User: What is the starting design, and how does it sit on its target?

Model: It is an antibody Fv against a DUF2442 domain-containing protein from the PVC group of bacteria. Every structure and effect here comes from a model's assessment of the interface, so all are computed rather than measured.

User: The target sequence is MMHFVKKVEYVNEYKLRLTFENGKVKIFDMEDRLRTAKNMFLPLKDIEFFKKVKCEEGTIVWPNGVDLCPDVLYKCSKDIPKEKKSKTIRKKATAKKPIHKRIPH

The starting Fv is VH: QVQLVESGPALVKPTQTLTLTCSFSGFSGSIDYLTASWIRQPPGKALEWLALINSLNKQYYSSSLKTRLTISKDTSKSQVVLTMTNMDPVDTATYYCARVRVSLDDEYLYPRLWGRGTLVTVSS VL: QPVLTQPPSASGTPGQRVTISCSGSSSNLENYAISWYQQVPGTAPKLLIYGNSYRPSGVPDRFSGSKSATSASLAISGLQSEDEADYYCAASESGGGSGTVFGGGTKLTVL

Backbone model:
């Protein structure tokens, strides 16, 4: 069963709010995935590049063509608790800085 | 939204150099991050991958055609360019450009969005 | 790079299920991700399946893909007359390899 994404919004750090076609809204955190990023995935560590994500054909895609499959997005994202939707979004302090630098252009 | 249009000569003589451009429109920002590929198809025959240029501007080429191909980006014109030297009648084909996706989960590449193609005939 | 072998043709009648195979002849496909493309004659290829089994939105769910260690398969259930087209598998090496290889294509006829 494919769970297509309808909308993507940047939250903070490496977190995205995903709205699925079934109406569910979830938070997808990419920090751990990006800690060891190499090659074509390195640009995603630059927050300004990360923010350029768009929803295309039921999934999310960055300008360099990096994507994820909708099943991973659905299964690995966390449901938003009802009482915390607007107040659980906080930027992390400097304690969790990615090791890799932004990719030079 | 994002659109790809191939352009170049419809007719090329044997031994000449072919230059094809793939123009990208409907995007925001520079195509520097773009991953793009060229694929060709002789009339009535199978698709054949030719070249790729990725977001780090690294180029990859078909091993059998490597010495004849050059792929590059012209970011000022929002174009990806393919050059193929020493054209021969067997190179007659429809040439496609494609925007390539890269899956983060398994780190694989796949052509996602294709241009309409441009027919190049190589004939004296 | 693997050589991908597809049957040159396949056929079925409306409503039937048809499968199209894609076999690696020189090596197994374990380290490769398979995509499938539909090409109506005279048009550009259209992506049907990526990552072995994932379908982009807008592609009907009667199209499905699968992969084993040695082969991949495209299945079309509820066959329709507009499914008459050429079908290509393509392989890309997992881990960010450079090349894509296309199979020879299968012409599907809807009887």
């Amino acid at each position: 069963m494919m769970h297509f994404v309808k909308k993507v919004e940047y939250v903070n750090e490496y977190k995205l709010r995903l709205t699925f076609e079934n109406g569910k809204v979830k938070i997808f955190d990419m920090e751990d995935r990006l800690r060891t990023a190499k090659n074509m995935f390195l640009p995603l560590k630059d927050i300004e590049f990360f923010k350029k994500v768009k929803c295309e054909e039921g999934t999310i895609v960055w300008p360099n063509g990096v994507d994820l499959c909708p099943d991973v997005l659905y299964k690995c994202s966390k449901d938003i608790p009802k009482e915390k939707k607007s107040k659980t979004i906080r930027k992390k302090a400097t304690a969790k800085k990615p090791i890799h630098k932004r990719i030079p252009h | 939204q994002v659109q790809l249009v191939e352009s170049g000569p419809a007719l090329v003589k044997p031994t000449q150099t072919l230059t094809l451009t793939c123009s990208f429109s409907g995007f925001s920002g520079s195509i520097d991050y773009l991953t793009a590929s060229w694929i060709r198809q002789p009339p009535g025959k199978a698709l054949e991958w030719l070249a790729l240029i990725n977001s780090l501007n690294k180029q990859y080429y078909s091993s059998s055609l490597k010495t004849r191909l050059t792929i590059s980006k012209d970011t000022s014109k929002s174009q990806v360019v393919l050059t193929m030297t020493n054209m021969d009648p067997v190179d007659t084909a429809t040439y496609y450009c494609a925007r390539v996706r890269v899956s983060l989960d398994d780190e694989y590449l796949y052509p996602r969005l294709w241009g309409r193609g441009t027919l190049v005939t190589v004939s004296s | 790079q693997p050589v991908l072998t597809q049957p040159p043709s396949a056929s079925g009648t409306p409503g039937q299920r048809v499968t199209i195979s894609c076999s690696g002849s020189s090596s197994n496909l374990e380290n490769y991700a398979i995509s499938w493309y539909q090409q109506v004659p005279g048009t550009a290829p259209k992506l049907l399946i990526y990552g072995n089994s994932y379908r982009p939105s807008g592609v009907p769910d009667r199209f499905s893909g699968s992969k084993s260690a040695t082969s991949a398969s495209l299945a079309i259930s509820g066959l329709q007359s507009e499914d008459e087209a050429d079908y290509y598998c393509a392989a890309s090496e997992s881990g960010g390899g450079s090349g894509t290889v296309f199979g020879g294509g299968t012409k599907l006829t809807v009887l």

Model: Numbering runs sequentially along each chain, without an antibody scheme. Heavy CDR-H3 pairs its backbone with target Gly65 and Asp67, covers Met40 and Phe41, and points arginines at Glu56, Glu57 and Asp67. Light CDR-L2 lies against target Met2, Phe4, Glu57 and Cys69.

User: What does heavy Tyr33Phe/Arg101Lys/Leu104Thr do? Tyr33 touches target Phe49 and Asn64, Arg101 forms salt bridges with Glu56, Glu57 and Asp67, and Leu104 meets Phe41 and Leu68.

Model: The round is predicted to be very harmful. No reliable binding arrangement emerges, so the cause cannot be traced.

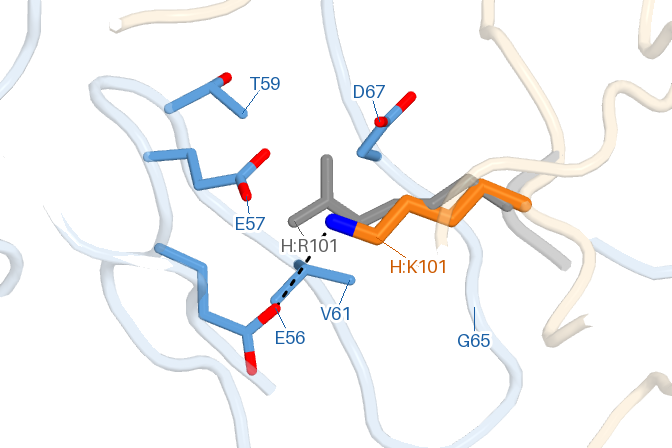
Heavy Arg101Lys near target Glu56, Glu57 and Asp67, with the old side chain gray, the new one orange and the target blue. In every panel, a dashed line is a polar contact in that particular model; some don't hold up in repeat predictions, and the text doesn't count them.

User: And heavy Ser28Tyr/light Tyr50Phe? Ser28 grazes target Lys54, and framework Tyr50 grazes Cys69 and Pro70.

Model: These are predicted to be harmful. Tyr28 rests on Lys54 and Pro63, and Phe50 on Cys69, added packing that leaves the decline unexplained.

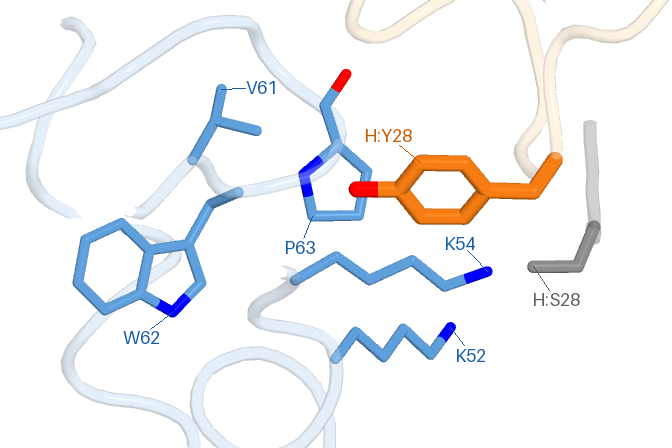
Heavy Ser28Tyr near target Lys54 and Pro63.

User: Light Tyr54Leu/Arg55Phe? Tyr54 lies on target Met2 and Cys69, while Arg55 skims Met2 and Phe4.

Model: The prediction is harmless, with no real gain. Leu54 keeps both partners and Phe55 settles onto Met2 and Phe4, so this greasy patch seems to accept other nonpolar shapes.

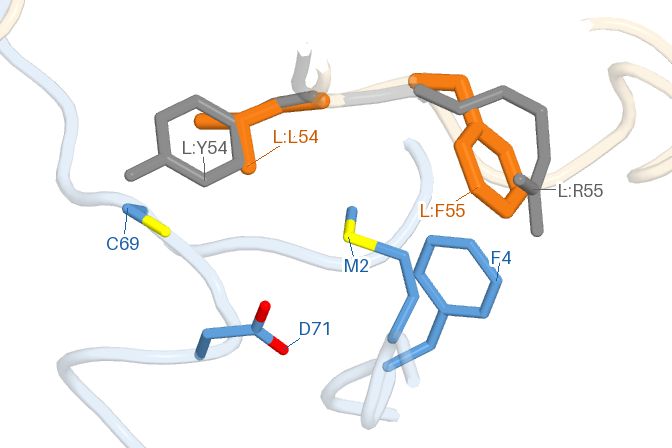
Light Tyr54Leu/Arg55Phe near target Met2, Phe4 and Cys69.

User: Heavy Thr35Asn/Leu104Arg? Thr35 touches target Met40, and Leu104 touches Phe41 and Leu68.

Model: Predicted to be harmless. Both lose that packing, but Asn35 hydrogen-bonds to the Asn64 backbone and Arg104 keeps a backbone bond to Asp67, which may compensate.

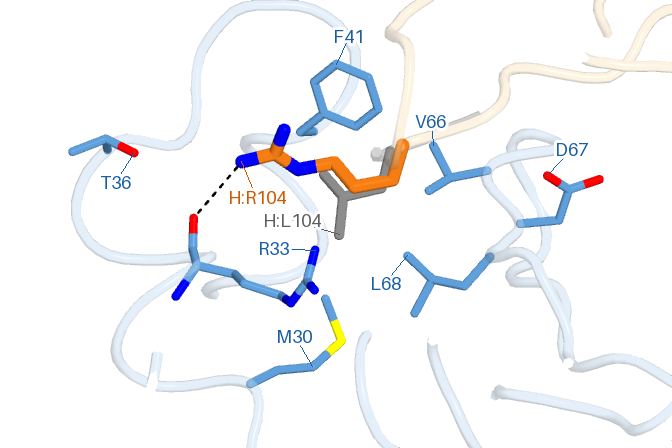
Heavy Leu104Arg near target Phe41, Asp67 and Leu68.

User: What of heavy Leu56Val/Val102Trp/light Tyr54Phe? Leu56 meets target Asn39, Val102 sits on Met40, Phe41 and Val66, and Tyr54 on Met2 and Cys69.

Model: This round is predicted to be harmful. Trp102 keeps its partners, but the shorter Val56 loses Asn39 and Phe54 loses Met2. Either loss could matter, as could tryptophan's bulk.

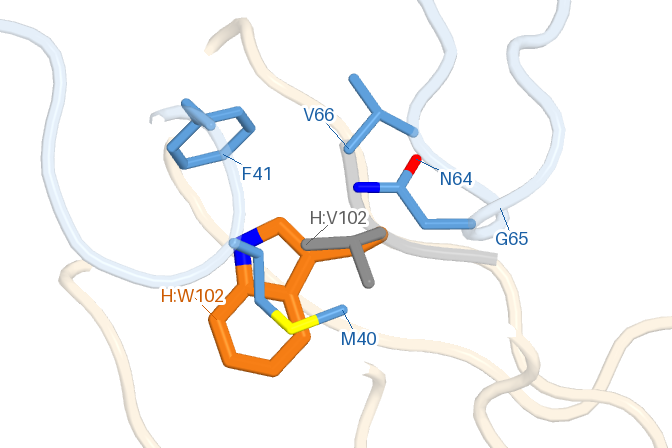
Heavy Val102Trp near target Met40, Phe41 and Val66.

User: Heavy Ser55Ile/light Pro56Asn? Ser55 adjoins target Asn64, and Pro56 brushes Phe4 and Glu57.

Model: They are predicted to be very harmful, leaving no dependable model of the complex. Isoleucine might crowd its site, or losing proline might loosen CDR-L2.

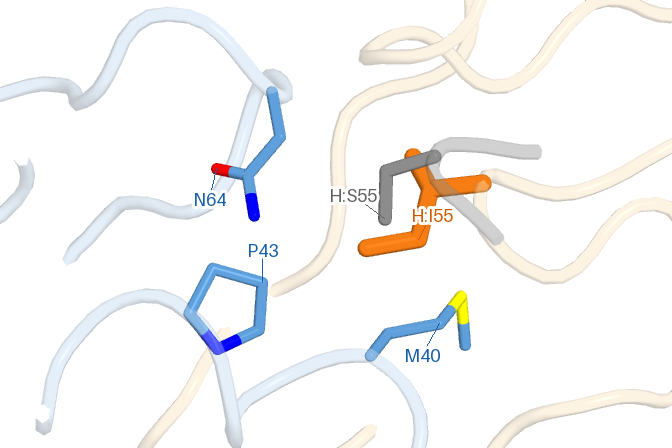
Heavy Ser55Ile near target Met40 and Asn64.

User: Heavy Tyr110Trp/light Tyr54Phe? Tyr110 hydrogen-bonds to target Asp67, and Tyr54 contacts Met2 and Cys69.

Model: Very harmful, the prediction says, and the Fv's placement becomes uncertain. Phe54 allowed a defined complex earlier, so suspicion falls on Trp110, which is larger and lacks the hydroxyl.

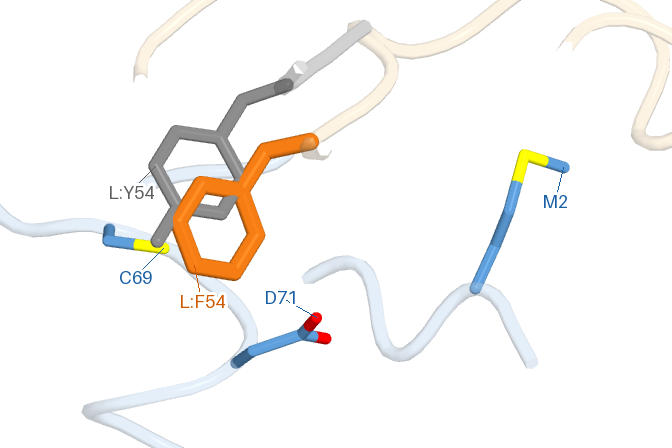
Light Tyr54Phe near target Met2, Cys69 and Asp71.

User: Heavy Val102Met/light Pro56His? Val102 contacts target Met40, Phe41 and Val66, while Pro56 skims Phe4 and Glu57.

Model: The pair is predicted to be harmful. Met102 loses Val66, and light Ser57 loses its backbone-to-backbone bond with Glu57, perhaps because the neighboring proline held that loop in shape.

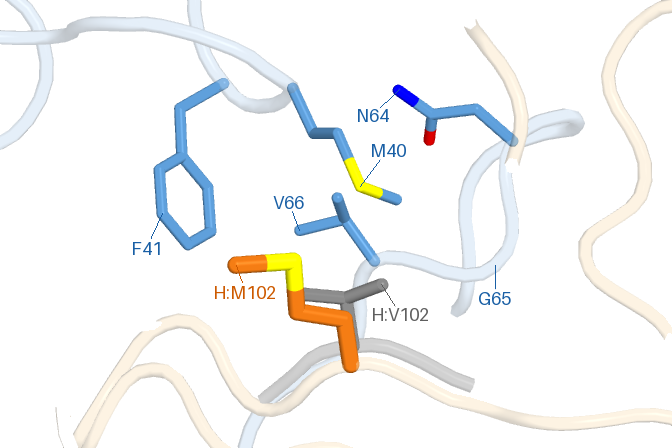
Heavy Val102Met near target Met40, Phe41 and Val66.

User: Heavy Ser55Phe/Glu107His? Ser55 touches target Asn64, and Glu107 touches Phe41.

Model: A harmful effect is predicted. His107 keeps Phe41 and Phe55 adds Met40 and Pro43, but heavy Thr35 loses Met40. With Ser55Ile, this suggests position 55 dislikes bulk, though neither replacement was tried alone.

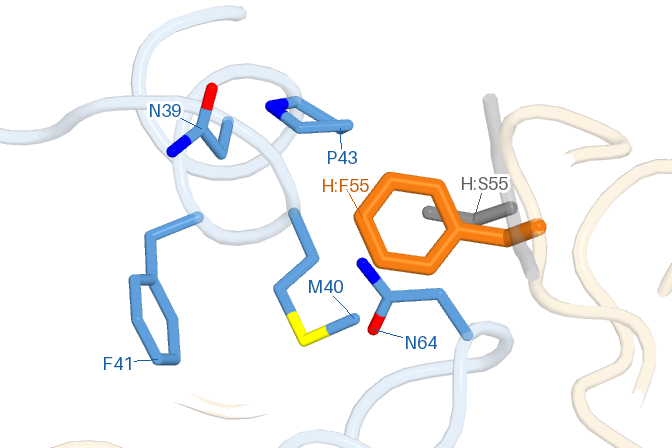
Heavy Ser55Phe near target Met40, Pro43 and Asn64.

User: Heavy Val100Met/Leu104Phe/light Leu29Phe? Val100 grazes target Gly65, Leu104 lies on Phe41 and Leu68, and Leu29 has no lasting contact.

Model: These are predicted to be harmless. Phe104 additionally reaches Met30, Arg33, Leu34, Leu44 and Val66, while the others gain nothing. The pocket apparently has room for a ring without rewarding it.

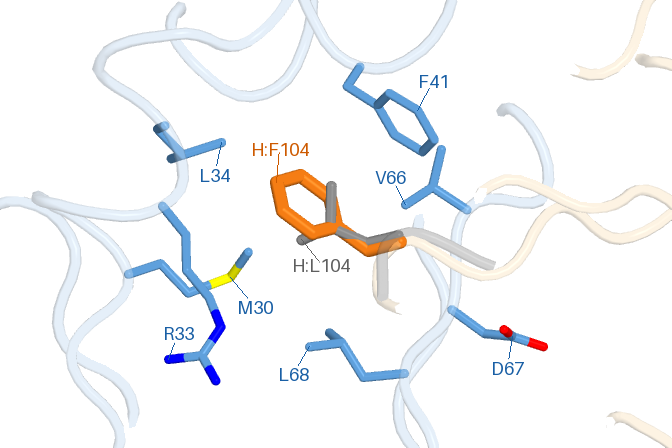
Heavy Leu104Phe near target Met30, Phe41 and Leu68.

User: Heavy Leu56Ile/Arg101His? Leu56 touches target Asn39, and Arg101 bridges to Glu56, Glu57 and Asp67.

Model: This is predicted to be helpful and becomes the parent sequence. Ile56 adds Met40. His101 gives up the salt bridges, lying against Val61 and Gly65 and hydrogen-bonding to Asp67, which heavy Arg112 now also engages. Fit may outweigh charge here, although the credit is shared.

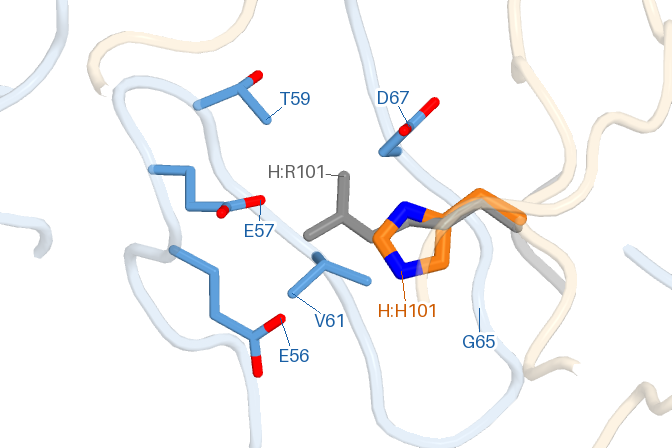
Heavy Arg101His near target Glu56, Val61 and Asp67.

User: On that parent, light Tyr50His/Arg55Asn? Tyr50 brushes target Thr59, Cys69 and Pro70, and Arg55 rests on Phe4.

Model: Predicted to be harmful. His50 falls out of contact, Asn55 only grazes Met2 and Phe4, and light Ser57 loses a bond to Glu57. Shorter polar residues probably cover this patch poorly.

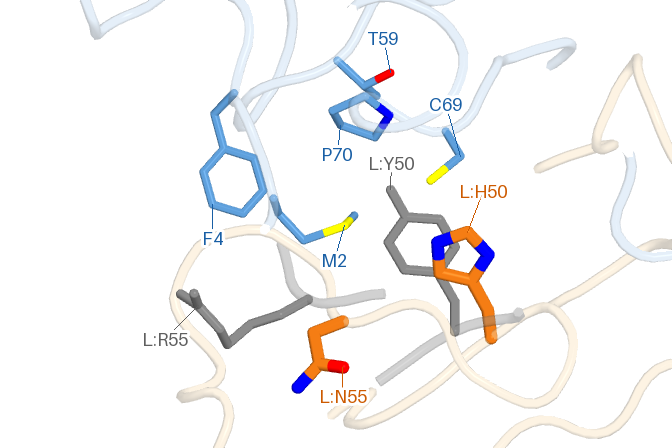
Light Tyr50His/Arg55Asn near target Phe4, Cys69 and Pro70.

User: Heavy Ile56His/Asp105Ser/light Arg55Tyr? Ile56 meets target Asn39 and Met40, Asp105 now forms a salt bridge with Arg33, and Arg55 meets Phe4.

Model: The round is predicted to be harmful. His56 keeps its partners and Tyr55 bonds to the Met2 backbone, but neutral Ser105 cannot keep the salt bridge, a plausible cause.

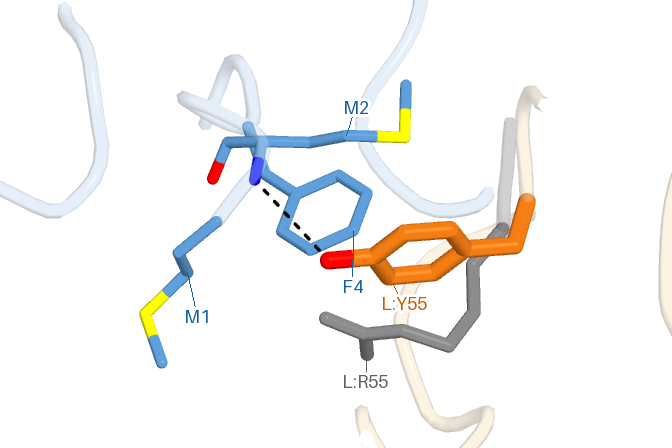
Light Arg55Tyr near target Met2 and Phe4.

User: Heavy Gly29Tyr/light Gly97Leu? Neither glycine touches the target consistently.

Model: Both are carried forward, as the pair is predicted to be helpful. Tyr29 lies on target Lys52 and Pro63, and Leu97 reaches Phe41. The gain likely comes from covering unused surface.

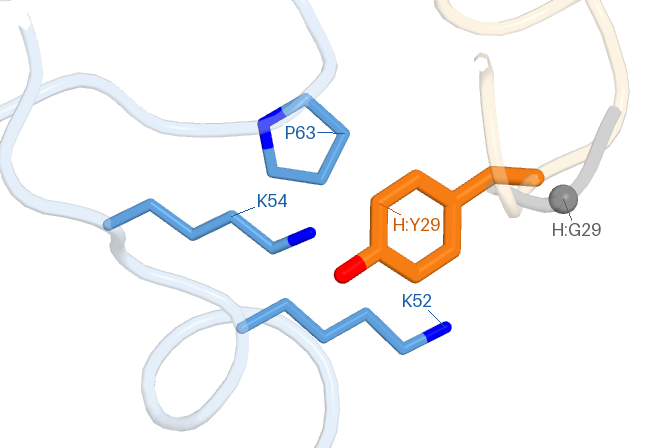
Heavy Gly29Tyr near target Lys52 and Pro63.

User: Heavy Tyr33Lys/light Arg55Phe? Tyr33 now contacts target Phe49 and Pro63, and Arg55 contacts Phe4.

Model: They are predicted to be harmless, and the parent sequence stands. Lys33 keeps only Phe49, presumably through its carbon chain, while Phe55 adds Met2.

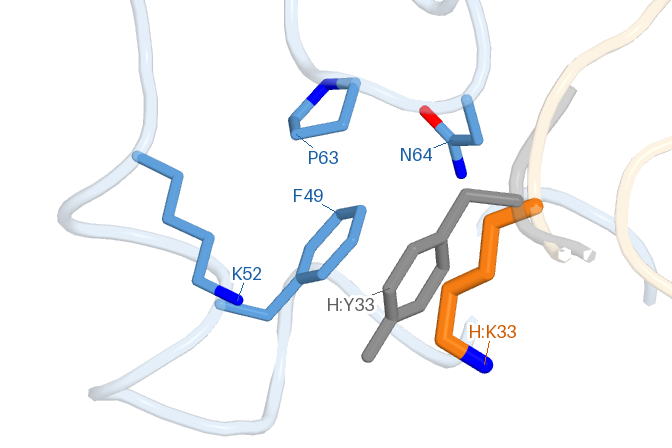
Heavy Tyr33Lys near target Phe49 and Pro63.

User: Heavy Thr35Val/Val102Ile/Ser103Asn? Thr35 touches target Met40 and bonds to the Asn64 backbone, Val102 covers Met40, Phe41 and Val66, and Ser103 skims Phe41 and Asp67.

Model: The trio is predicted to be helpful and enters the parent sequence. Val35 and Asn103 touch only lightly, while Ile102 keeps Met40, Phe41 and its backbone bonds. The contacts hardly explain the gain, though isoleucine's valine-like branching may suit this strand pairing better than methionine or tryptophan.

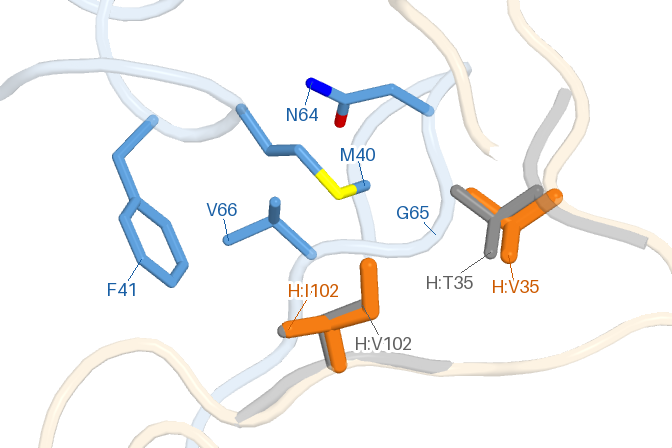
Heavy Thr35Val/Val102Ile near target Met40, Phe41 and Asn64.

User: Heavy Asn103Lys/light Tyr54Asn? Asn103 grazes target Phe41 and Asp67 through Cys69, and Tyr54 covers Met2, Cys69 and Asp71.

Model: These are predicted to be harmful. Both new residues pack only against Cys69. Losing Met2 may matter, since Phe54 also lost it whereas the tolerated Leu54 kept it.

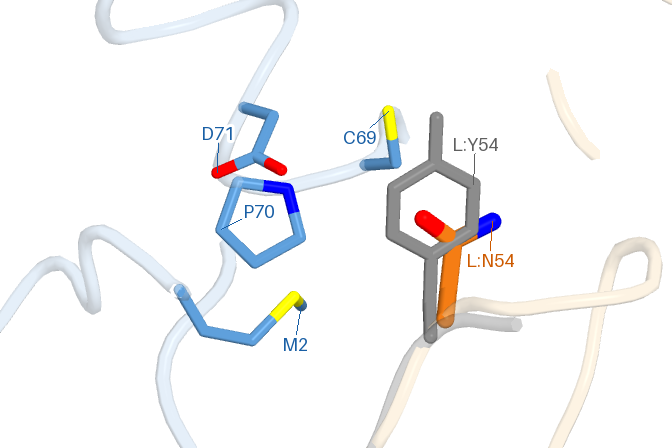
Light Tyr54Asn near target Met2, Cys69 and Asp71.

User: Heavy Arg99Gly/Asp105Leu/light Tyr50Leu? Arg99 pairs with target Glu56, Asp105 pairs with Arg33, and Tyr50 brushes Thr59 and Pro70.

Model: The prediction is very harmful, with no trustworthy complex. Removing two salt bridges at once is a likely reason.

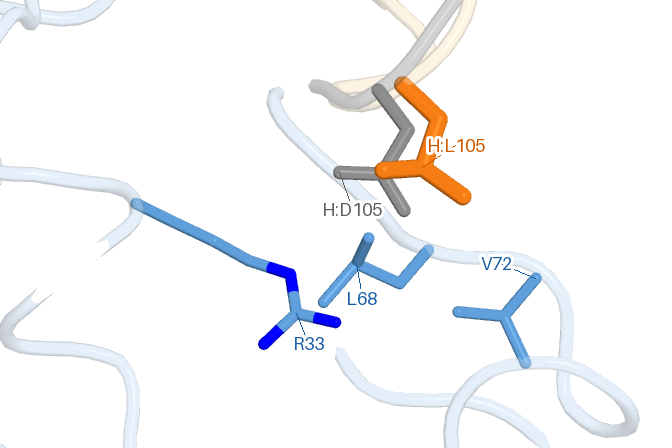
Heavy Asp105Leu near target Arg33, Leu68 and Val72.

User: Which design comes out best?

Model: The one carrying heavy Gly29Tyr/Thr35Val/Leu56Ile/Arg101His/Val102Ile/Ser103Asn and light Gly97Leu. It has a confidently modelled interface and is predicted to be far better than the start.

Its sequence is VH: QVQLVESGPALVKPTQTLTLTCSFSGFSYSIDYLVASWIRQPPGKALEWLALINSINKQYYSSSLKTRLTISKDTSKSQVVLTMTNMDPVDTATYYCARVHINLDDEYLYPRLWGRGTLVTVSS VL: QPVLTQPPSASGTPGQRVTISCSGSSSNLENYAISWYQQVPGTAPKLLIYGNSYRPSGVPDRFSGSKSATSASLAISGLQSEDEADYYCAASESGGLSGTVFGGGTKLTVL

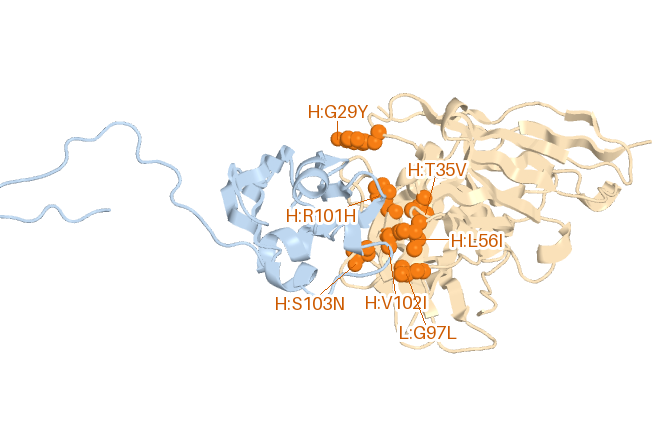
The whole final complex, target pale blue and binder pale orange, with changed side chains as orange spheres.

User: So what does this target want?

Model: The predictions favor a CDR-H3 whose backbone, at heavy 102 and 104, pairs with target Gly65 and Asp67. They favor isoleucine at heavy 56 and 102 over Met40, histidine at 101 and tyrosine at 110 bonding to Asp67, and tyrosine at 29 on Pro63. Heavy Arg99, Arg112 and Asp105 complement target Glu56, Glu57 and Arg33. On the light chain, they favor Pro56 and Ser57 beside Glu57, with large side chains at 54 and 55 covering Met2 and Phe4.

They disfavor bulk at heavy 55, tryptophan at heavy 102 or 110, short polar residues at light 54 or 55, and losing those three charges. Each lesson is an inference from replacements made in groups, and extra contacts do not reliably bring a predicted gain.